Side-chain changes in a nanobody against ribosomal protein uL23

The surface covered by this nanobody lay on large ribosomal subunit protein uL23 from Methanosarcina acetivorans. It comprised an extended stretch near the N terminus, parts of nearby helices, a loop bearing methionine and lysine, and the C-terminal tail. All structures and effects on binding described here came from computation, not experiment.

Target sequence: MSSINYPFVTEKAMMLLDENKLQFIVDTRSNKKQILEDVEKMYGFKVKSVRTMTTMKGMKKAVLAFEEPEAAHEIATRIGLM

Starting nanobody: QVQLVESGGGMVQPGGSLRLSCAASGFTFEPPAMSWVRRAPGKGPEWVSTIVVENGETSYADSVKGRFTISRDNAKNTLYLQMNSLKPEDTALYYCTAVTTYYSSGYPPFPAYWGQGTQVTVSS

In silico complex, binder last:
């Protein structure tokens, strides 16, 4: 079972794309290492860092920064968010 | 098969109101989040609002806060956007979108789905 639940789309998430970052809702039991590995496996881009936080209603959210330029935009295009 | 069908667009004078609807069908599992995105003539997509289906958490672009309200009727599987105090800059093709929680081997994970859009035109 993957640690990734779904892409999380908000105004901030769209701004993060310009910083080469993506935002996902993740399993509350997951850790940063699992999240990093799962995203790298899913999309084939190297992840520079992962931050996690809790939303207002208690979901776990992850922000991933990518090493390759334009990786976040490419992933967003593949998903169909763009 | 997944369908998102928008309706409720039209022409309205500045200061007017419209209510957009998006009927969703064909999802294997209920989408975890749904959004409205708009595209003005000659511009790229602009995210407008998102609702998390299971817990009702909402968010809005700064340009529409206090004027637009996103909501969903779970029984009808229909997403709404109540648009008040409309301005000419709100003129756009408005799309309903939904993200998914699943993927299949050989496909991009978590595909998002879009409707065909409904036109909103605000002019004197």
């Amino acid at each position: 079972m993957s640690s990734i639940n779904y892409p999380f789309v908000t105004e901030k998430a769209m701004m993060l794309l310009d910083e080469n970052k993506l935002q996902f809702i993740v399993d509350t039991r997951s850790n940063k290492k699992q999240i990093l590995e799962d995203v790298e496996k899913m999309y084939g881009f190297k992840v520079k860092s992962v931050r996690t936080m809790t939303t207002m209603k208690g979901m776990k959210k992850a922000v991933l920064a990518f090493e390759e330029p334009e990786a976040a935009h490419e992933i967003a295009t593949r998903i169909g968010l763009m | 098969q997944v369908q998102l069908v928008e309706s409720g667009g039209g022409m309205v004078q500045p200061g007017g109101s419209l209510r957009l609807s998006c009927a969703a069908s064909g999802f294997t599992f209920e989408p975890p989040a749904m959004s409205w995105v708009r595209r003005a003539p000659g511009k790229g997509p602009e995210w407008v609002s998102t609702i998390v289906v299971e817990n009702g958490e909402t968010s809005y672009a700064d340009s529409v806060k206090g004027r637009f309200t996103i909501s969903r009727d779970n029984a009808k599987n229909t997403l709404y956007l109540q648009m008040n105090s409309l301005k000419p800059e709100d003129t756009a093709l408005y799309y309903c979108t939904a993200v998914t929680t699943y993927y299949s081997s050989g496909y991009p994970p978590f595909p998002a789905y879009w409707g065909q859009g409904t036109q909103v035109t605000v002019s004197s």

In the starting model, binder Phe110 in CDR3 lay against target Ile4, Asn5, Tyr6, Pro7 and Met42. Binder Thr50 hydrogen-bonded to the backbone of target Val9, while other CDR2 residues reached target Thr55, Lys57 and Met59. Binder Trp47 covered target Thr10, Glu11 and Met14, and binder Ala112 and Trp114 bonded to the backbone of target Ile79 and Gly80. Each round modified the current lead, initially this design.

Round 1 tried p.Val52Trp + p.Glu57Asp, and predicted affinity was severely compromised. In CDR2, Val52 had touched target Phe8 and Met59, while Glu57 had hydrogen-bonded to target Thr55 and leaned on Lys57. The variant could not be placed reliably. Tryptophan may have been too bulky for the valine's space, though neither change was tested alone.

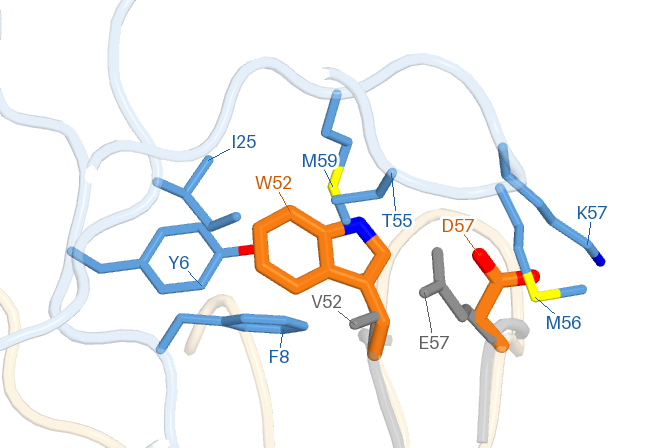
The p.Val52Trp + p.Glu57Asp variant laid onto the earlier pose near target Phe8, Thr55 and Met59, with old side chains gray, new ones orange and target residues blue. In every panel, a dashed line is a polar contact in that particular model; some don't hold up in repeat predictions, and the text doesn't count them.

In round 2, p.Pro32Val + p.Phe110Gln + p.Ala112Phe showed a loss in computed affinity. Binder position 32 still touched target Tyr6, and the new Phe112 spread across target Pro7, Val9 and the tail. However, the pose moved, and binder Gln110 met target Ile79 in place of the N-terminal stretch and Met42. Losing the ring at 110 plausibly outweighed the added packing.

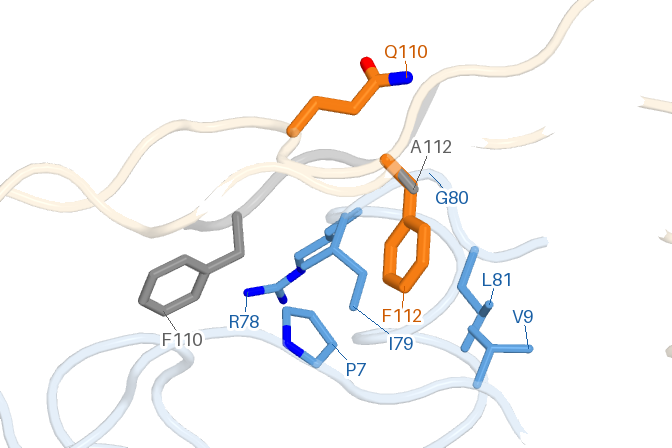
Changes p.Phe110Gln + p.Ala112Phe near target Pro7, Val9 and Ile79, with the old binder laid onto the new pose.

With p.Val52Ile + p.Glu57Trp + p.Thr100Tyr in round 3, predicted binding went down. The nanobody settled differently, with its Ile52 on target Thr10 and Met14, and its Trp57 on target Glu11 and Met14. Binder position 100 stayed peripheral. Both CDR2 residues had left their original partners, and the new ones apparently did not compensate.

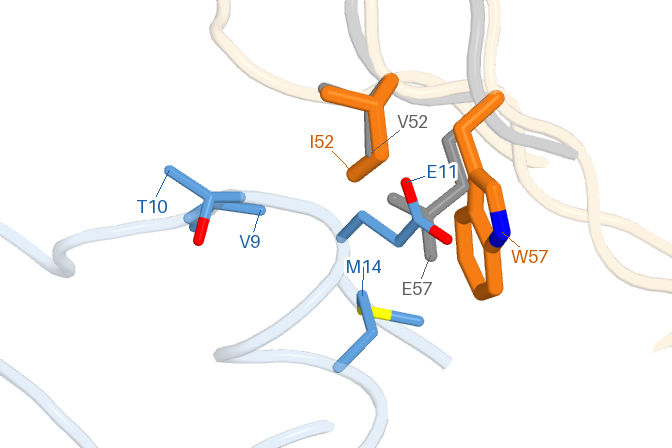
Changes p.Val52Ile + p.Glu57Trp near target Thr10, Glu11 and Met14, with the old binder laid onto the new pose.

Round 4 brought p.Val52Phe + p.Asn55Asp + p.Ser59Tyr, and modelled affinity was badly compromised. Binder Asn55 had rested on target Lys57, binder Ser59 had only grazed target Thr10, and no dependable arrangement emerged for the variant. A second aromatic at 52 again suggested crowding near target Phe8 and Met59, although the other changes could have contributed.

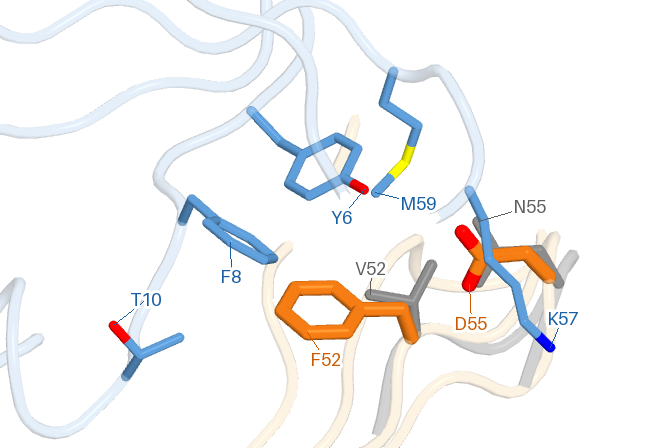
Changes p.Val52Phe + p.Asn55Asp laid onto the earlier pose near target Phe8, Lys57 and Met59.

The round 5 variant, p.Phe29Ser + p.Ala33Gln, showed a large gain in predicted affinity and became the current lead. In CDR1, position 29 made no lasting contact either way. Ala33 had scarcely reached target Tyr6, whereas Gln33 lay against target Tyr6, Phe8 and Val9 and hydrogen-bonded to the backbone of Pro7 and Val9. Filling that gap was the likeliest explanation, but the two changes were not separated.

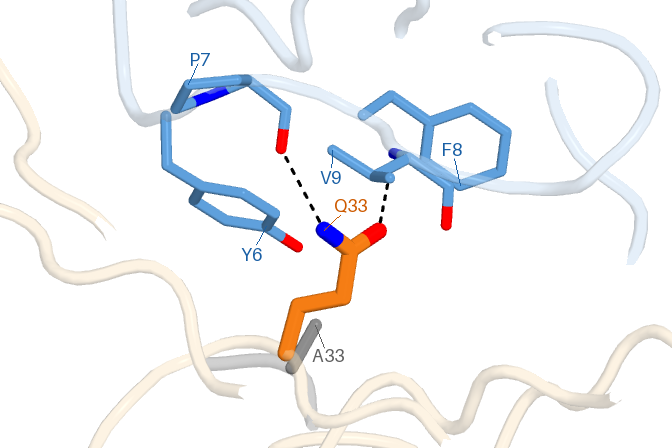
Change p.Ala33Gln beside target Tyr6, Pro7, Phe8 and Val9.

For p.Ser35Arg + p.Phe110Tyr in round 6, computed binding went sharply down. Binder Ser35 had just brushed target Val9, and binder Phe110 had covered the target's N-terminal stretch. The model gave no trustworthy placement afterwards. A long, charged arginine may have fitted poorly beside the nonpolar valine, though this round could not distinguish that from the added hydroxyl at 110.

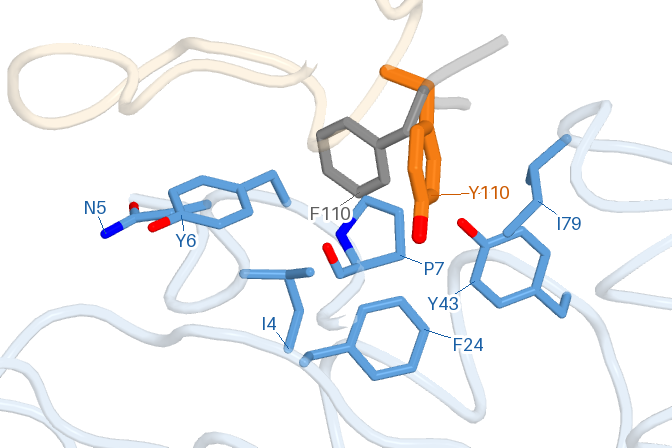
Change p.Phe110Tyr among target Ile4, Tyr6, Pro7 and Phe24.

Round 7 tested p.Pro108Arg alone, and predicted affinity was heavily compromised. This CDR3 proline had rested on target Arg78, but the arginine found no stable partner. The binder shifted, and its Gln33 lost contacts with target Tyr6, Pro7 and Phe8. In this lead, placing a positive charge near target Arg78 may have been unfavorable.

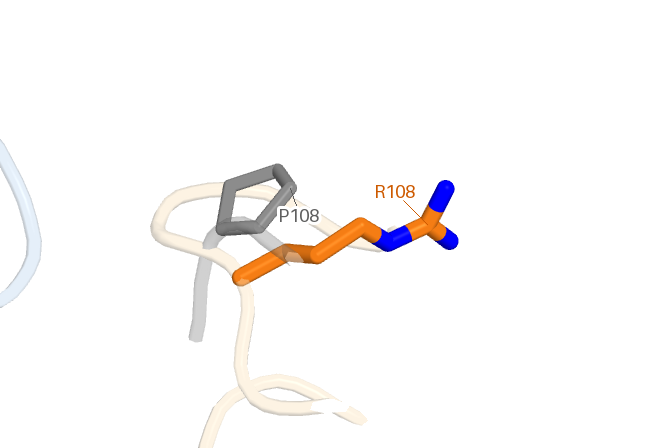
Change p.Pro108Arg, with the old binder laid onto the new pose and no target residue close enough to draw.

In round 8, p.Pro111Arg gave a gain in modelled affinity and was carried forward. Both side chains only skimmed target Ile79, so direct contacts did not explain it. Elsewhere, binder Thr50 gained packing against target Val9, binder Ser59 met target Thr10, and binder Val99 moved from target Tyr6 to Pro7. Removing a proline may have let CDR3 settle differently.

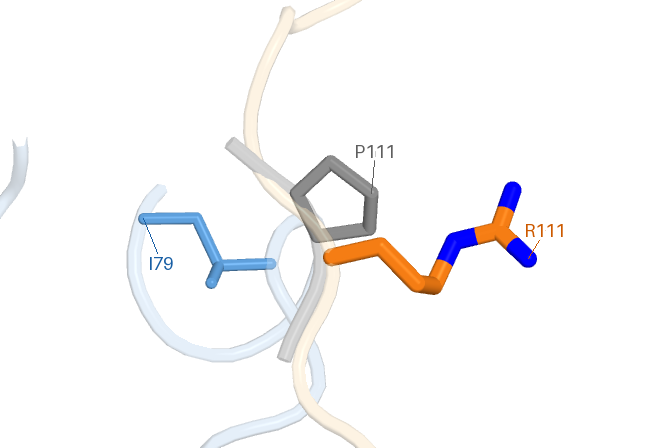
Change p.Pro111Arg beside target Ile79.

With p.Gln33Tyr + p.Phe110Trp in round 9, expected binding fell steeply. Binder Gln33 and Phe110 had together covered much of the target from Ile4 to Val9, and their replacements left no credible bound model. Enlarging two closely fitted side chains at once may have overfilled that area, and tyrosine also removed the amide suited to bonding with the target backbone.

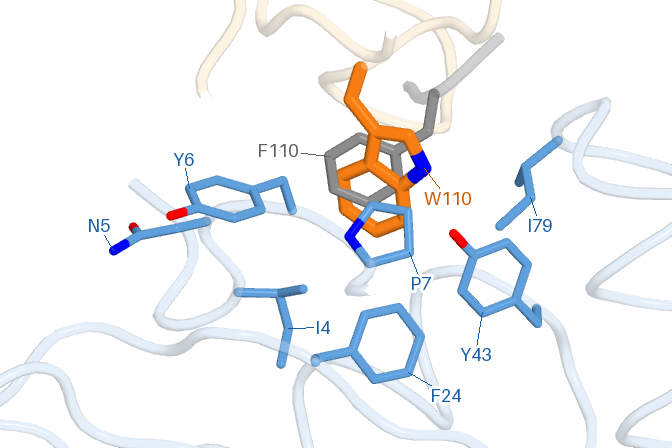
Change p.Phe110Trp among target Ile4, Tyr6, Pro7 and Ile79.

Round 10 applied p.Pro108Arg to the newer lead, and predicted affinity was essentially unaltered, so the change was not kept. Binder Pro108 now lay on target Tyr43 instead of Arg78, and the arginine made only glancing contact with target Met1, Ser2 and Met42. The contrast with round 7 suggested that the cost of this change depended on how CDR3 was seated.

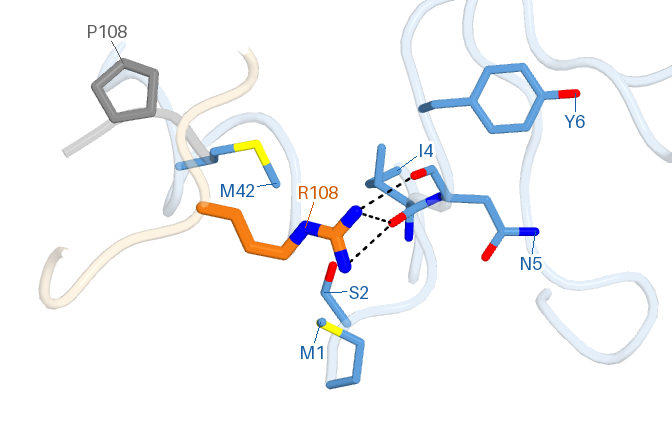
Change p.Pro108Arg near target Met1, Ser2 and Met42, with the old binder laid onto the new pose.

The round 11 variant, p.Ser59Gln + p.Val99Thr, showed a loss in computed affinity. The two positions kept their respective partners, target Thr10 and Pro7, but binder Trp47 lost target Met14 and Leu81 while gaining a bond to the Val9 backbone. Threonine's hydroxyl may have suited the nonpolar proline ring less than valine's methyl did, though glutamine could also have mattered.

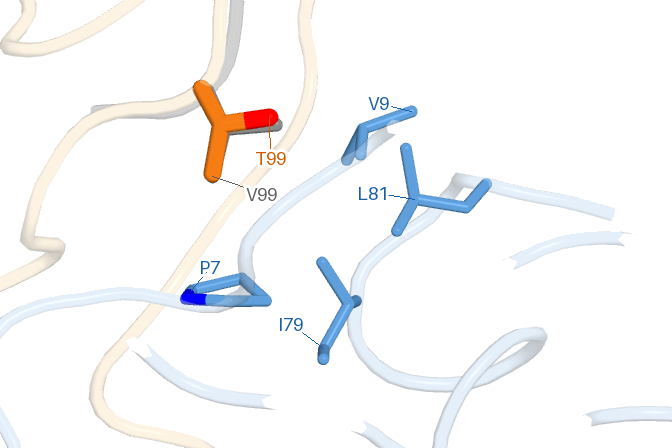
Change p.Val99Thr near target Pro7, Val9, Ile79 and Leu81.

For p.Glu57Asp + p.Pro109Glu in round 12, predicted binding stayed about level, and the lead was retained. The shorter binder Asp57 still touched target Lys57 but lost its hydrogen bonds, and binder position 109 let go of target Met42. Meanwhile, binder Tyr107 reached target Ser2 and bonded to Asp38, perhaps offsetting those losses. This made tryptophan the stronger suspect in round 1.

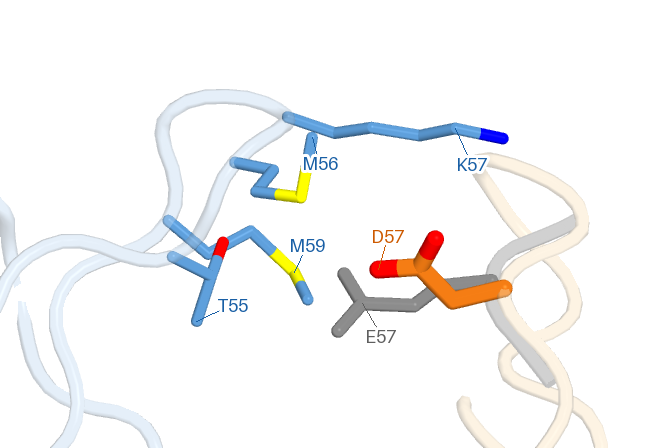
Change p.Glu57Asp beside target Thr55, Met56 and Lys57.

Round 13 tried p.Glu30Lys, which left modelled affinity practically unaltered and was not adopted. Neither side chain at this CDR1 position engaged the target consistently, which probably explained why even a charge reversal mattered so little.

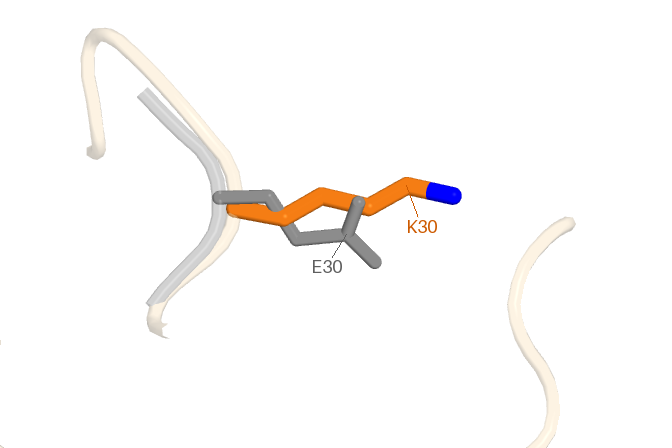
Change p.Glu30Lys, with no target residue near enough to draw.

In round 14, p.Val99Ile + p.Phe110Tyr produced no real change in predicted affinity, and the lead stood. Binder Ile99 reached target Val9 and Leu81 as well as Pro7. Binder Tyr110 preserved the ring's N-terminal packing and bonded to the backbone of target Ile4 and Asn5. The extra contacts brought no net benefit, possibly because burying a hydroxyl costs its bonds to water. Tolerance of tyrosine here pointed toward arginine as the problem in round 6.

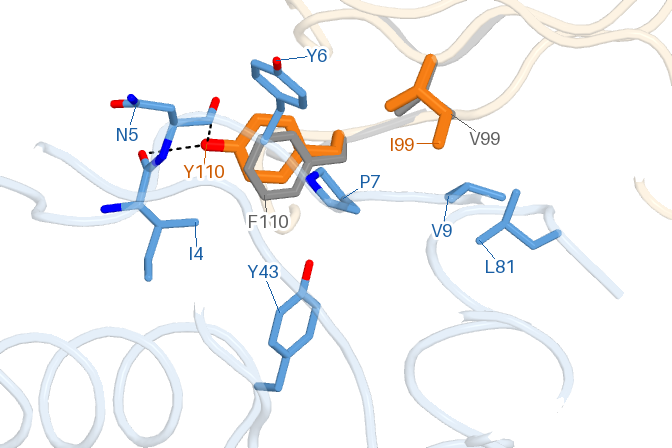
Changes p.Val99Ile + p.Phe110Tyr near target Ile4, Asn5, Pro7 and Val9.

With p.Thr50His + p.Ala112Leu in round 15, computed binding dropped greatly. Binder Thr50 had bonded to the backbone of target Val9, and binder Ala112 had sat against the target's tail, sharing a main-chain hydrogen bond with Ile79. The variant's position could not be established. Both sites approached the target backbone closely, so the new shapes may have disrupted the fit, although the larger phenylalanine at 112 had kept its bond in round 2.

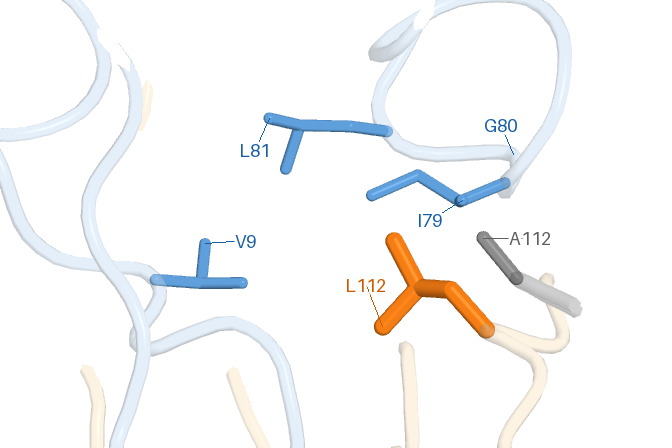
Change p.Ala112Leu beside target Val9, Ile79, Gly80 and Leu81.

Round 16 combined p.Gln33Leu + p.Val99Ile + p.Pro109Lys, and predicted affinity improved, making this the current lead. Binder Leu33 gave up glutamine's hydrogen bonds and lay against target Tyr6 and Phe8, a reasonable match for a nonpolar side chain. Binder Ile99 stayed on target Pro7. Binder Lys109 lost the proline's contact with target Met42, while binder Tyr107 gained target Ser2 and binder Trp47 gained a backbone bond to target Glu11. No single change could be credited.

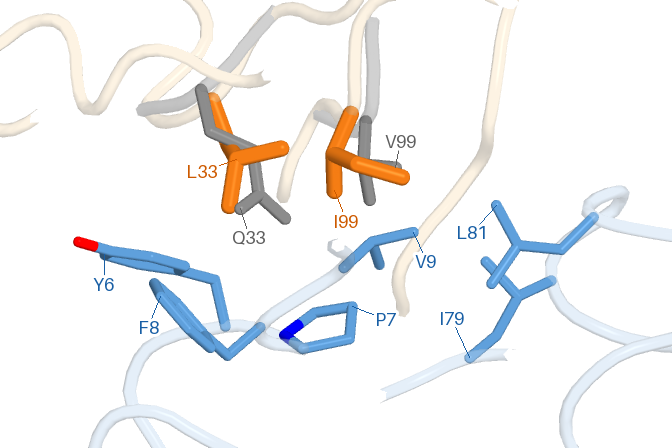
Changes p.Gln33Leu + p.Val99Ile near target Tyr6, Pro7 and Phe8.

The round 17 variant, p.Thr50Leu + p.Glu54Phe + p.Ile99Met, showed a large loss in modelled affinity. Binder Leu50 touched target Val9 but lacked the hydroxyl to bond with its backbone. Binder position 54, previously free, met target Tyr6, and binder Met99 reached target Ile79 as well as Pro7. The nanobody moved, pulling its Pro32 off target Tyr6 and its Leu33 off target Phe8. The missing bond and competition for Tyr6 were both plausible causes.

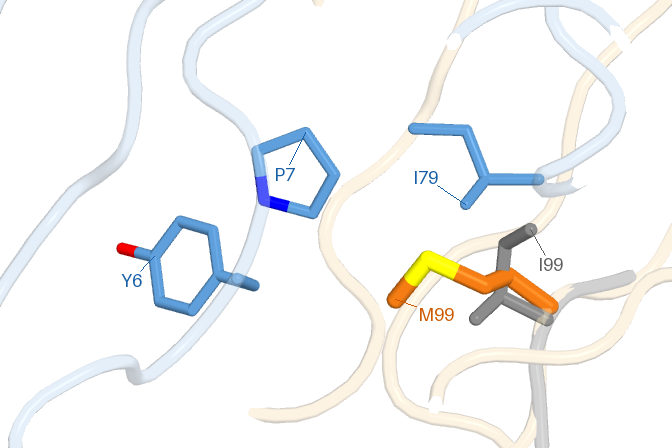
Change p.Ile99Met near target Tyr6, Pro7 and Ile79, with the old binder laid onto the new pose.

The best design overall was the round 16 lead, carrying p.Phe29Ser + p.Ala33Leu + p.Val99Ile + p.Pro109Lys + p.Pro111Arg. Its predicted binding was far better than the start's, and its interface was modelled with confidence.

Final nanobody: QVQLVESGGGMVQPGGSLRLSCAASGFTSEPPLMSWVRRAPGKGPEWVSTIVVENGETSYADSVKGRFTISRDNAKNTLYLQMNSLKPEDTALYYCTAITTYYSSGYPKFRAYWGQGTQVTVSS

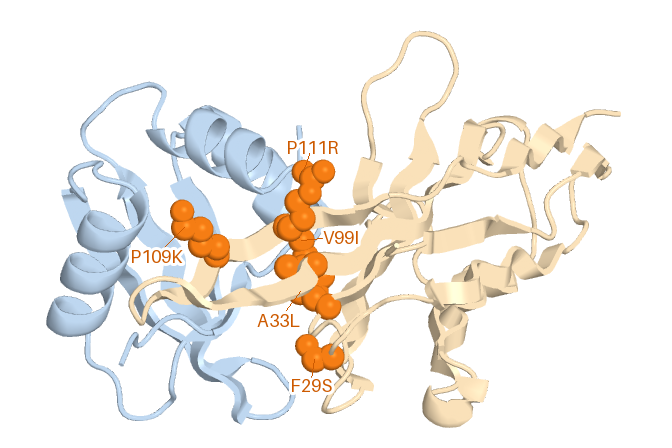
The whole final complex, with the target pale blue, the binder pale orange and side chains that differ from the start as orange spheres.

Taken together, the predictions favored close coverage of the target from Ile4 to Val9. On the binder, that meant a medium-sized side chain at 33, such as leucine or glutamine, a nonpolar valine or isoleucine at 99, and phenylalanine at 110, with tyrosine tolerated alongside Ile99. They also favored arginine over proline at 111, apparently for indirect reasons.

Around that center, the favored models kept binder Thr50 bonded to the backbone of target Val9, a compact Val52 against target Met59, and Trp47 over target Thr10, Glu11 and Met14. Binder Asn55 and an acidic residue at 57 met target Lys57, while binder Ala112 and Trp114 held the target's tail through its backbone. Binder positions 30 and 109 accepted either charge.

The predictions disfavored variants with aromatics at binder position 52, larger residues at 50 or 112, arginine at 35, glutamine at 110, or bigger rings at 33 and 110 together, although all of these came with other changes. Arginine at 108 was costly when that position faced target Arg78. In general, the models favored filling gaps modestly while preserving the existing pose.